User: The site I'm looking at, on a FeoA family protein from Candidatus Colimorpha enterica, poses an awkward chemical problem. Greasy strand residues lie beside arginines and aspartates, with a proline-leucine loop at one edge. An antibody has to cover the grease without burying a charge unanswered. Here are the sequences, numbered sequentially along each chain rather than by an antibody scheme.
Target: MTRKMSELKPGQSGRVTELHNTGDIRRRLLDLGFTPGSVVRCIGKSPLGDPTAFSVKGTVIAVRRADSEKITVAAEERKDNYR
Starting antibody, heavy and light: VH: EVQLQQSGPELVKPGASVKMSCKASGYAFDFNEMHWNKQSHGKSLEWIGYIWPLYDETGYNHKFKGKATLTVDKSSSTAYMDVRTLTSEDSAVYYCGRTVVFYLKYWGQGTTLTVSS VL: DVLMTQTPLSLPVSLGDQASISCRSSQTLEYSNVNHYLEWYLQKPGQSPKLLIYKASNLESGVPDRFSGSGSGTDFTLKISRVEAEDLGVYYCFQGFQIPHTFGGGTKLEIK

A model of the two together, with the target as the first chain:
């Protein structure tokens, strides 16, 4: 089951499936490890609800909804190992 | 670890402009906001504004619109603040600060600006 | 603009005392009725500010547990259970909730 990365709530994780971002931001997201198969975790939201902070490959960064909604993720296995 | 290294002290005359720098060491420079704060001698801090390099986005305290301009050079991981039309009221220590999960965790050492005739 | 009012302006203490610093905002700092976007900073003489507490009550990594933060809405408190010499300096509350972000006027913690 896939959904947009923007739909992850704080504490939830997903495995990246596709990126529909374009231009320089696509390149930068790929460089940081937002690549198919990578696990991303939603860390928190800005006070105004946008942007949202995500963790990928040990790095925490903030991304606008306009970009996080262009990344699709799949639900991780129910009993995952991130504890 | 993340470090913010600010440019050295400036002594300038009224009416001039100054451009100070804040060099960040670290991964993902463009994905986090850089904020700037002013502290006049013996006074509290005033928030000037922020720049978010990834989106080329700025936000300013209305008190500093037209006075301060925030820019970045992504290739050198350096943020800049230009302060124009200097007066003695601009004499202060200026700090850059970098957010992590929307709060200012990392601060530069400060740049002292003295505006003197 | 959100006005941040700190009291007292000066707080003389003896080492080992409990200290309490108040911060009031002119508008609520509450988001979603759960999160309170208020931070506390300590600035020691000649140094940059250092983050102590975020979201009103969360202790930043490496900050001693004698520091605690509490409050909600518009009224916030920073407490130090037993003041040590390294705690002396000026404390600032800060709201990063609305632009412009604003600091309180500061509270100087100093020896009697």
């Amino acid at each position: 089951m896939t959904r947009k990365m923007s739909e992850l709530k704080p504490g939830q994780s997903g495995r990246v499936t596709e990126l529909h971002n374009t231009g320089d931001i696509r390149r930068r997201l790929l460089d940081l490890g937002f690549t198919p198969g990578s696990v991303v975790r939603c860390i928190g939201k800005s006070p105004l609800g946008d942007p949202t902070a995500f963790s990928v490959k040990g790095t925490v960064i903030a991304v606008r909804r306009a970009d996080s909604e262009k990344i699709t993720v799949a639900a991780e296995e129910r009993k995952d190992n991130y504890r | 670890e993340v470090q913010l290294q600010q440019s050295g002290p400036e002594l300038v005359k009224p009416g001039a402009s100054v451009k100070m720098s804040c060099k960040a060491s670290g991964y993902a420079f463009d994905f986090n906001e850089m904020h700037w704060n002013k502290q006049s001698h013996g006074k509290s801090l005033e928030w000037i504004g922020y720049i978010w390099p990834l989106y080329d986005e700025t936000g300013y305290n209305h008190k500093f619109k037209g006075k301060a301009t925030l820019t970045v050079d992504k290739s050198s991981s350096t943020a800049y603040m230009d302060v124009r039309t200097l007066t003695s009221e601009d004499s202060a220590v200026y700090y850059c600060g970098r957010t992590v999960v929307f709060y200012l965790k990392y601060w530069g050492q400060g740049t002292t600006l003295t505006v003197s005739s | 603009d959100v006005l941040m009012t700190q009291t007292p302006l000066s707080l003389p203490v003896s080492l080992g005392d409990q200290a309490s610093i108040s911060c009031r905002s002119s508008q609520t700092l509450e988001y979603s009725n759960v999160n309170h976007y208020l931070e506390w900073y300590l600035q020691k003489p000649g140094q940059s500010p250092k983050l102590l507490i975020y979201k009103a009550s969360n202790l930043e990594s490496g900050v001693p547990d004698r520091f605690s933060g509490s409050g909600s809405g518009t009224d916030f408190t920073l407490k130090i259970s037993r003041v040590e010499a390294e705690d002396l300096g000026v404390y600032y509350c800060f709201q990063g909730f609305q632009i412009p972000h604003t600091f309180g006027g500061g509270t100087k913690l100093e020896i009697k």
How does the starting antibody deal with that surface?

Reply: Mostly with aromatic side chains on the heavy chain. Heavy Phe102 covers the strands around target Ala53 and Ala62, heavy Trp52 sits on Pro51, Ala62 and Arg64, and heavy Phe31 lies by Leu32 and Ile61. Charges are answered too: heavy Asp30 pairs with target Arg28, and heavy Glu57 with Arg64. The light chain mainly meets Pro47 and Leu48. Everything here, structures and outcomes alike, is computed: a structure prediction model's view of the interface decides each verdict, and no assay has been done.

User: Start with a triple variant: heavy Leu54→Met/Tyr55→Asn with light Tyr37→Leu. What happens?

Reply: In the template, heavy Leu54 rests on target Ile25 and light Tyr37 on Pro47. Heavy Tyr55 does more: it packs on Ile25, Arg64 and Asp67, and its side chain hydrogen-bonds to Asp67 and to the backbone of Arg64. The variant is predicted to destabilize the complex severely, so the template stays. The model no longer places the antibody reliably, leaving no new contacts to read. Asparagine is smaller than tyrosine and has no ring, which may be part of the trouble, but the three mutations are not separated.

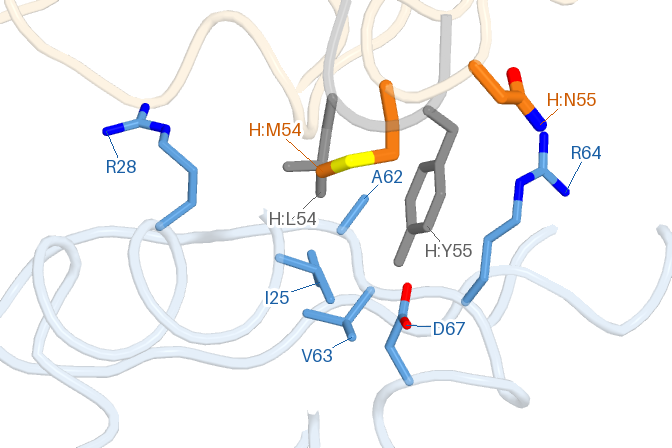
Heavy Tyr55→Asn/Leu54→Met near target Ile25, Arg64 and Asp67, with old side chains gray, new ones orange and target residues blue. The close-ups each come from a single predicted structure, whose polar contacts are dashed; the text counts only contacts that most of the models share.

User: Next, heavy Phe31→Ile/Tyr55→Arg/Phe102→Gly, on the same template?

Reply: Heavy Phe31 packs on target Arg28, Leu29, Leu32 and Ile61. Tyr55 has the contacts just described, and Phe102 spreads over Lys45, Ser46, Pro51, Thr52, Ala53 and Ala62. By the model, this variant is far less likely to bind, and the template is kept. Again there is no trustworthy placement. Glycine has no side chain to replace the Phe102 ring, a plausible contributor, though the blame can't be divided.

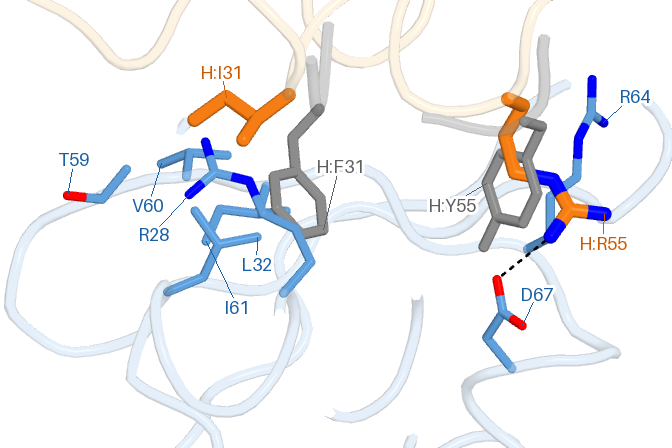
Heavy Phe31→Ile/Tyr55→Arg beside target Arg28, Leu32, Ile61, Arg64 and Asp67.

User: And heavy Tyr27→Phe/Asp30→Glu with light Gly96→Phe?

Reply: Heavy Tyr27 packs on target Leu32 and Thr59, Asp30 forms the salt bridge with Arg28, and light Gly96 only grazes Pro47. The variant comes out behind in the prediction, though not by the wide margin of the earlier ones, and it is not carried forward. Glu30 keeps the salt bridge and also packs on Arg28, while light Phe96 still only grazes Pro47. Phe27 has no steady contact with the target. Elsewhere, heavy Val101 gains Val60 and Phe31 loses Leu29. The lost packing at 27 may matter, but no single mutation can be held responsible.

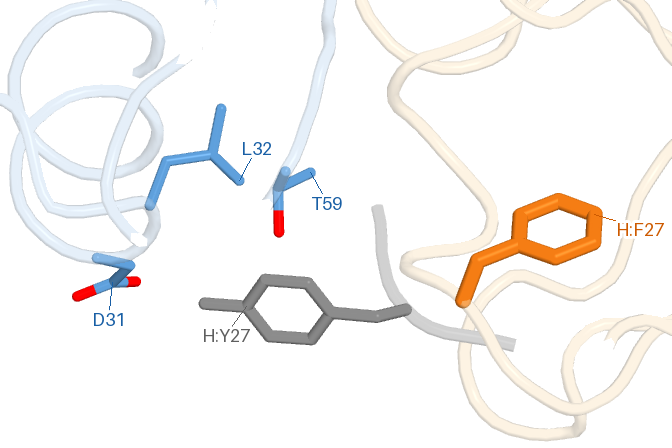
Heavy Tyr27→Phe near target Asp31, Leu32 and Thr59.

User: What if heavy Tyr27→Val is made alone?

Reply: The tyrosine being replaced is the one on target Leu32 and Thr59. This variant is predicted to stabilize the complex, and it becomes the template. Val27 still packs on Leu32, and its backbone now hydrogen-bonds to Arg28. A small, greasy side chain probably suits Leu32 while leaving the backbone room to approach. As the only mutation, it gets the credit.

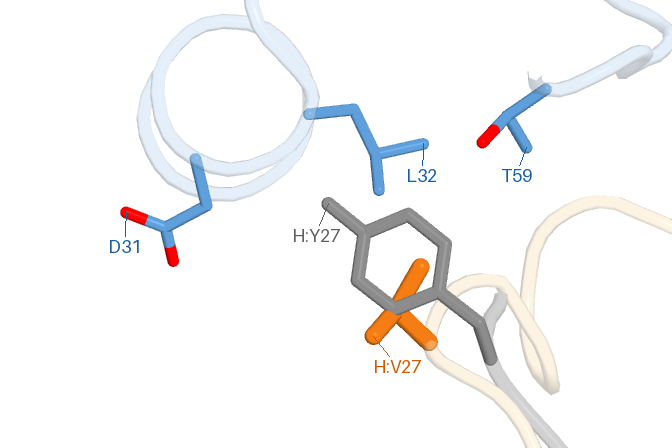
Heavy Tyr27→Val near target Asp31, Leu32 and Thr59.

User: On that new template, try heavy Tyr55→Leu/Phe102→Ser with light Tyr31→Val.

Reply: Heavy Tyr55 now also reaches target Val63, besides Ile25, Arg64 and Asp67, and keeps both hydrogen bonds. Phe102 covers the same strand patch as before, and light Tyr31 packs on Pro47 and Leu48. The variant falls far behind in the prediction, so the template holds. No reliable arrangement emerges. Leucine is greasy but cannot make tyrosine's side-chain hydrogen bonds, one likely cost among three changes.

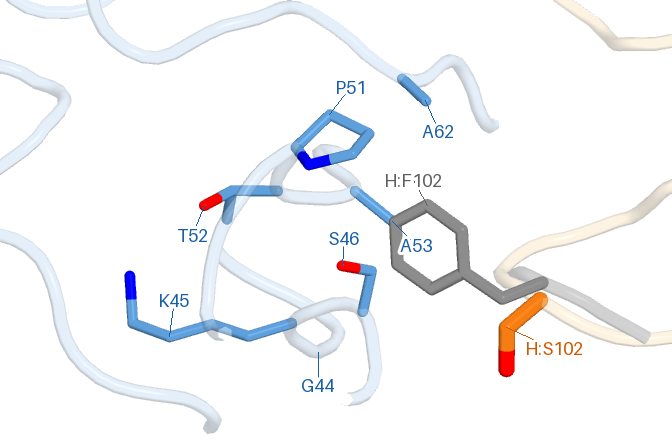
Heavy Phe102→Ser, laid onto the template's pose, near target Lys45, Pro51, Ala53 and Ala62.

User: Then heavy Asn32→Lys/Phe102→Asp with light Gly96→Tyr?

Reply: The side chain of heavy Asn32 hydrogen-bonds to the backbone of target Val60. Phe102 has its broad strand contacts, and light Gly96 barely meets Pro47. The model rates this variant much less likely to bind, and the template is unchanged. The binding arrangement is lost. Even with target Lys45 nearby, a small charged aspartate probably can't replace a ring against Pro51, Ala53 and Ala62, but the other two mutations may contribute.

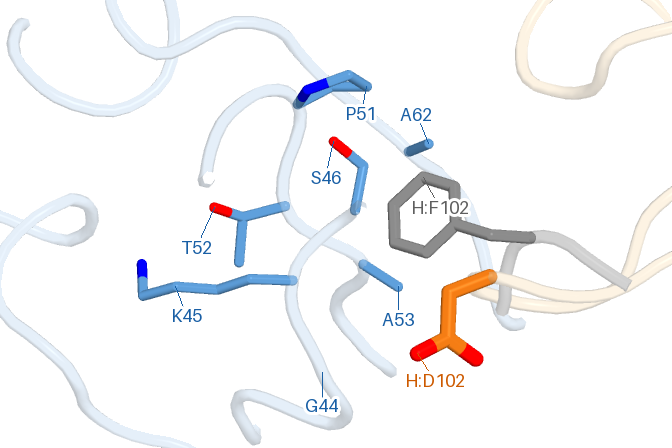
Heavy Phe102→Asp, laid onto the template's pose, near target Lys45, Pro51, Ala53 and Ala62.

User: How about heavy Phe31→Met/Trp52→Gln/Tyr55→Phe?

Reply: Heavy Phe31 touches target Arg28, Leu29, Leu32, Ile61 and Val63, with a backbone-to-backbone hydrogen bond to Ala62. Trp52 packs on Pro51, Ala62, Val63 and Arg64, and Tyr55 holds its usual place. The variant is predicted to destabilize the complex strongly, and the template remains. Once more the model settles on no dependable pose. Phe55 keeps the ring but lacks the hydroxyl, so it cannot hydrogen-bond to Asp67 through its side chain. That may hurt, as may the loss of tryptophan's large surface.

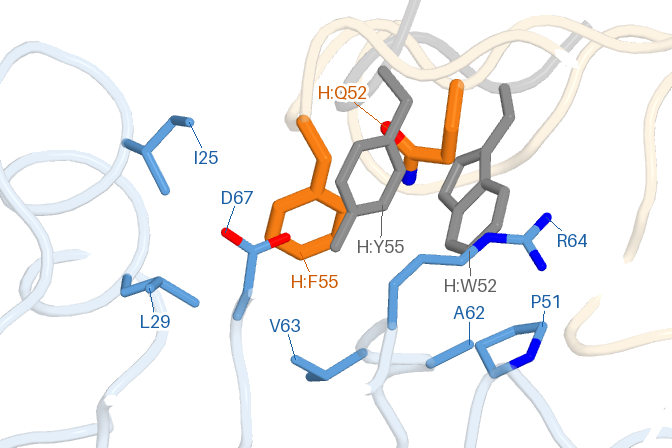
Heavy Tyr55→Phe/Trp52→Gln near target Ile25, Pro51, Ala62, Arg64 and Asp67.

User: Now the light chain only: Tyr37→Leu/Phe97→Leu/Ile99→Pro.

Reply: Light Tyr37 and Phe97 both pack on target Pro47, while Ile99 has no steady contact. This variant comes out ahead in the prediction and becomes the template. Leu37 packs on both Pro47 and Leu48, Leu97 just brushes Leu48, and Pro99 stays clear of the target. Light Asn35 and heavy Phe102 gain Pro47, although Phe102 gives up Ala62 and heavy Val100 gives up Val60. A compact, greasy leucine at 37 plausibly suits this loop, but the gain belongs to the trio.

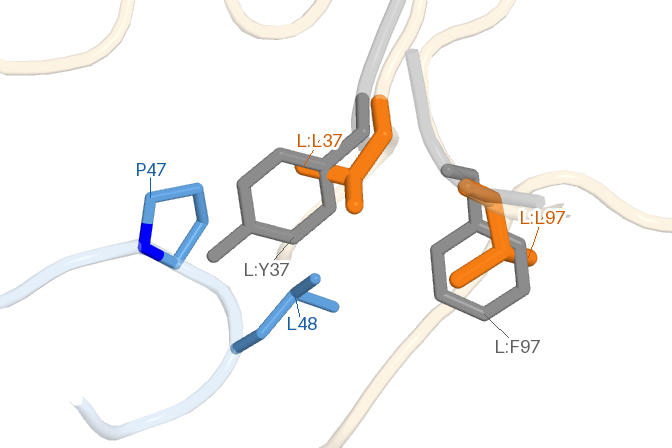
Light Tyr37→Leu/Phe97→Leu near target Pro47 and Leu48, with the old antibody laid onto the new pose.

User: From there, heavy Asp30→Ser/Tyr55→Arg with light Tyr31→Trp?

Reply: Heavy Asp30 packs on target Arg28 and forms a salt bridge with it. Tyr55 contacts Ile25, Arg64 and Asp67, with both hydrogen bonds, and light Tyr31 packs on Pro47 and Leu48. By the model the variant is far less likely to bind, and it is dropped. No confident interface can be described. Arg55 would bring a positive charge to a spot beside target Arg64, a possible source of repulsion, but the mutations remain tangled together.

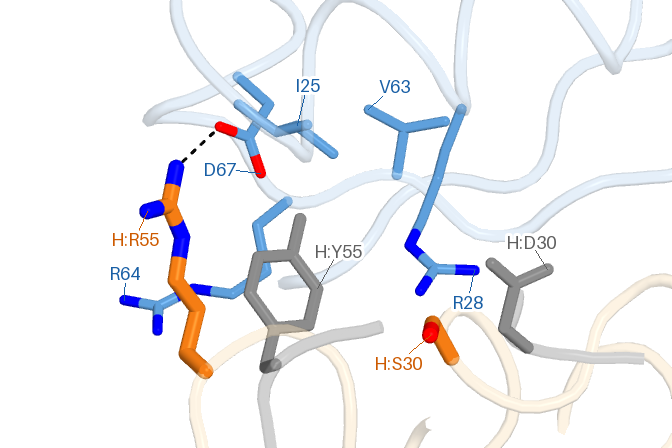
Heavy Tyr55→Arg/Asp30→Ser near target Ile25, Arg28, Arg64 and Asp67.

User: Suppose heavy Tyr55→Glu is the only mutation.

Reply: That tests the residue resting on target Ile25, Arg64 and Asp67 by itself. The prediction puts the variant far behind, so the template stands. This time there is a pose to read. Glu55 packs on Arg64 and forms a salt bridge with it, but brings its negative charge close to Asp67 and loses Ile25. Some heavy-chain contacts are gained, including Phe102 on Ala62, while light Asn35 loses Pro47 and light Leu37 loses Leu48. The likely reason is that one salt bridge does not repay the lost ring and the repulsion from Asp67.

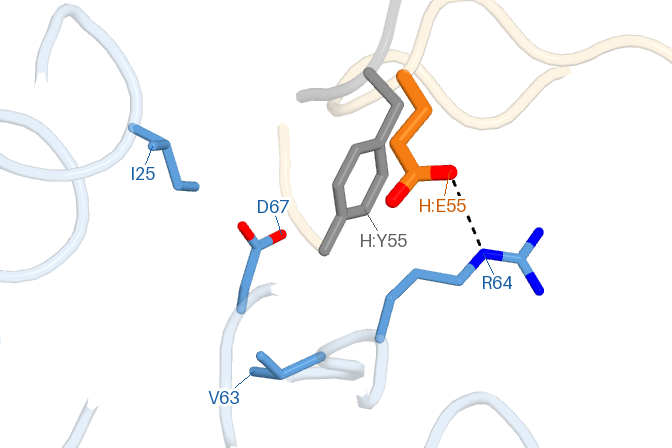
Heavy Tyr55→Glu near target Ile25, Val63, Arg64 and Asp67.

User: Next, heavy Phe31→Tyr/Tyr103→Leu?

Reply: Heavy Phe31 packs on target Arg28, Leu29, Leu32, Ile61 and Val63, and Tyr103 packs on Pro47. The pair is predicted to stabilize the complex and is carried forward as the template. Tyr31 keeps Arg28 and Leu32 and adds a hydrogen bond to target Asp31, while Leu103 has no steady contact. The whole pose shifts: the backbones of heavy Pro53 and Leu54 now hydrogen-bond to Arg28, but heavy Asp30 loses its salt bridge there. Tyrosine's ring plus a polar hydroxyl may suit this mixed surface, though the two mutations aren't separated.

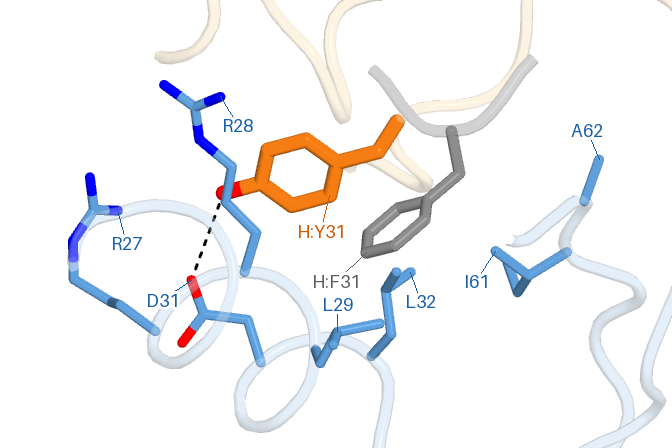
Heavy Phe31→Tyr near target Arg28, Leu29, Asp31, Leu32 and Ile61.

User: What does light Leu37→Tyr do on this template?

Reply: It puts back the starting residue at a position where leucine packs on target Pro47. The variant is less likely to bind, by the model, so leucine stays. Yet Tyr37 also packs on Pro47, light Leu97 joins it there, and light Tyr31 gains packing on Leu48 and a side-chain hydrogen bond to its backbone. The contacts don't explain the drop. As a single mutation, though, it shows the prediction favoring leucine here.

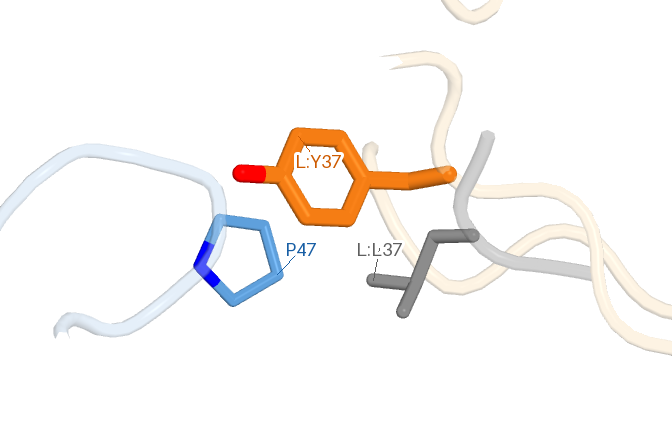
Light Leu37→Tyr near target Pro47.

User: And heavy Val101→Ile, alone?

Reply: Heavy Val101 packs on target Ile43. Adding one carbon leaves the variant behind in the prediction, and the template is retained. Ile101 keeps Ile43 and even gains Val60, so the contact list gives no clear reason. The extra bulk may fit poorly, but that is only an inference.

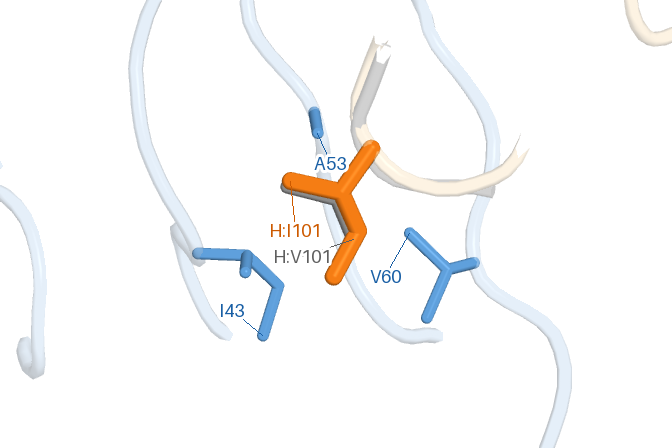
Heavy Val101→Ile near target Ile43, Ala53 and Val60.

User: Then heavy Thr99→Leu/Val101→Ala with light Tyr31→His?

Reply: Heavy Thr99 has no steady contact, Val101 sits on target Ile43, and light Tyr31 packs on Pro47. The model finds this variant more likely to bind, and it becomes the template. Leu99 still makes no steady contact, and Ala101 merely skims Ile43, Ala53 and Val60. Light His31 packs on Leu48, joined there by light Leu37, and heavy Val100 packs on Val60. Less bulk at 101 may help its neighbors settle, but the credit is shared.

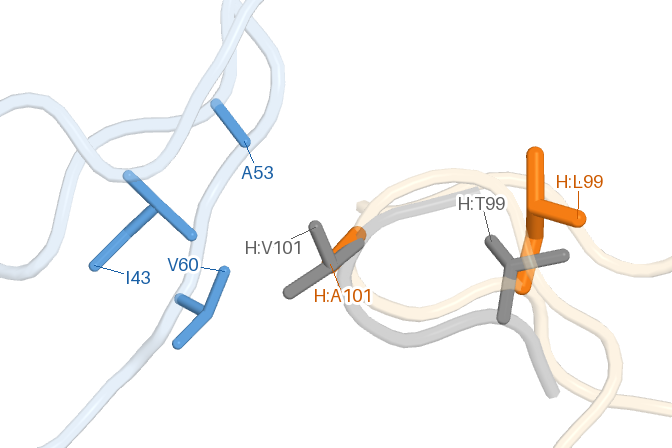
Heavy Val101→Ala/Thr99→Leu near target Ile43, Ala53 and Val60.

User: Try heavy Leu54→Val with light Leu37→Lys on that one.

Reply: Heavy Leu54 packs on target Ile25 and Arg28, and its backbone hydrogen-bonds to Arg28. Light Leu37 packs on Pro47 and Leu48. The double variant is predicted to destabilize the complex, and the template is kept. Neither Val54 nor Lys37 holds a steady contact. The pose shifts, restoring heavy Asp30's salt bridge with Arg28 but losing heavy Tyr55's packing on Ile25. A charged lysine is probably a poor match for a proline and a leucine, though valine's share is unknown.

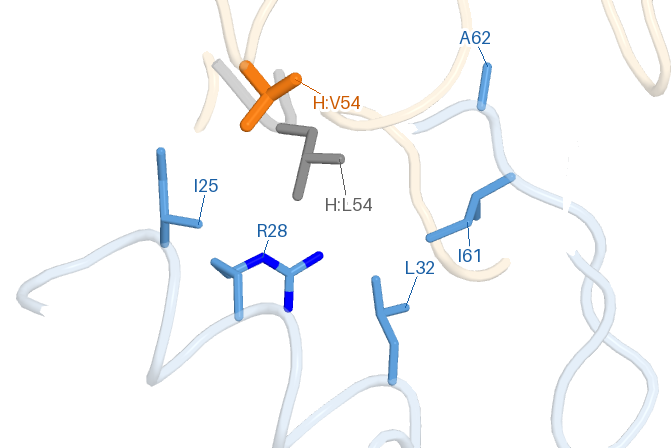
Heavy Leu54→Val near target Ile25, Arg28 and Leu32.

User: So which design is the overall best, and how does it hold the target?

Reply: It is the variant with heavy Thr99→Leu/Val101→Ala and light Tyr31→His, together with every mutation carried forward before it.
Final antibody, heavy and light: VH: EVQLQQSGPELVKPGASVKMSCKASGVAFDYNEMHWNKQSHGKSLEWIGYIWPLYDETGYNHKFKGKATLTVDKSSSTAYMDVRTLTSEDSAVYYCGRLVAFLLKYWGQGTTLTVSS VL: DVLMTQTPLSLPVSLGDQASISCRSSQTLEHSNVNHLLEWYLQKPGQSPKLLIYKASNLESGVPDRFSGSGSGTDFTLKISRVEAEDLGVYYCFQGLQPPHTFGGGTKLEIK
It is predicted to bind far better than the start, with a confidently modelled interface. Heavy Phe102 spans target Lys45 to Pro47, Pro51 to Ala53, and Ala62. Heavy Tyr55 keeps Ile25, Arg64 and Asp67, and heavy Asn32 hydrogen-bonds to the backbones of Val60 and Ala62. Heavy Asp56 now pairs with Arg28, though it also sits near Asp24, a like charge.

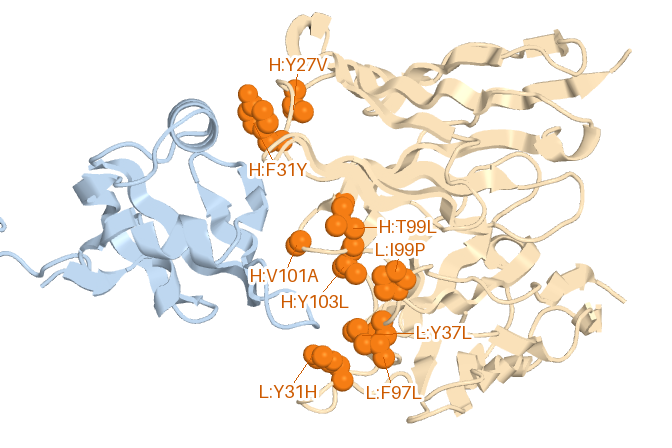
The whole final complex, with the target pale blue, the antibody pale orange, and side chains that differ from the start as orange spheres.

User: What, then, does this target want from a binder?

Reply: The predictions favor a tyrosine at heavy 55 above all. Asparagine, arginine, leucine, phenylalanine and glutamate all fall far behind there, though only glutamate is tested alone. They also favor a large aromatic at heavy 102, against the strands: glycine, serine and aspartate each appear in failing combinations. Heavy Trp52 and Asn32 look worth keeping, on thinner evidence.

At the edges, size matters. Heavy 27 favors a small, greasy valine over tyrosine. Heavy 31 seems to want an aromatic, with tyrosine in a winning pair and isoleucine and methionine in losing trios. Heavy 101 disfavors isoleucine, and alanine appears in a winning set. At heavy 54, leucine outlasts methionine and valine, never tested alone. Light 37, facing Pro47 and Leu48, favors leucine over tyrosine, and lysine there belongs to a losing pair.

As for charge, the predictions favor acids facing Arg28 and Arg64, as heavy Asp56 and Glu57 do, but not an acid at heavy 55, beside Asp67. Best avoided are charged or shrunken side chains in place of the central aromatics, and the assumption that more contacts mean a better design: heavy Ile101 gains one and still ranks lower.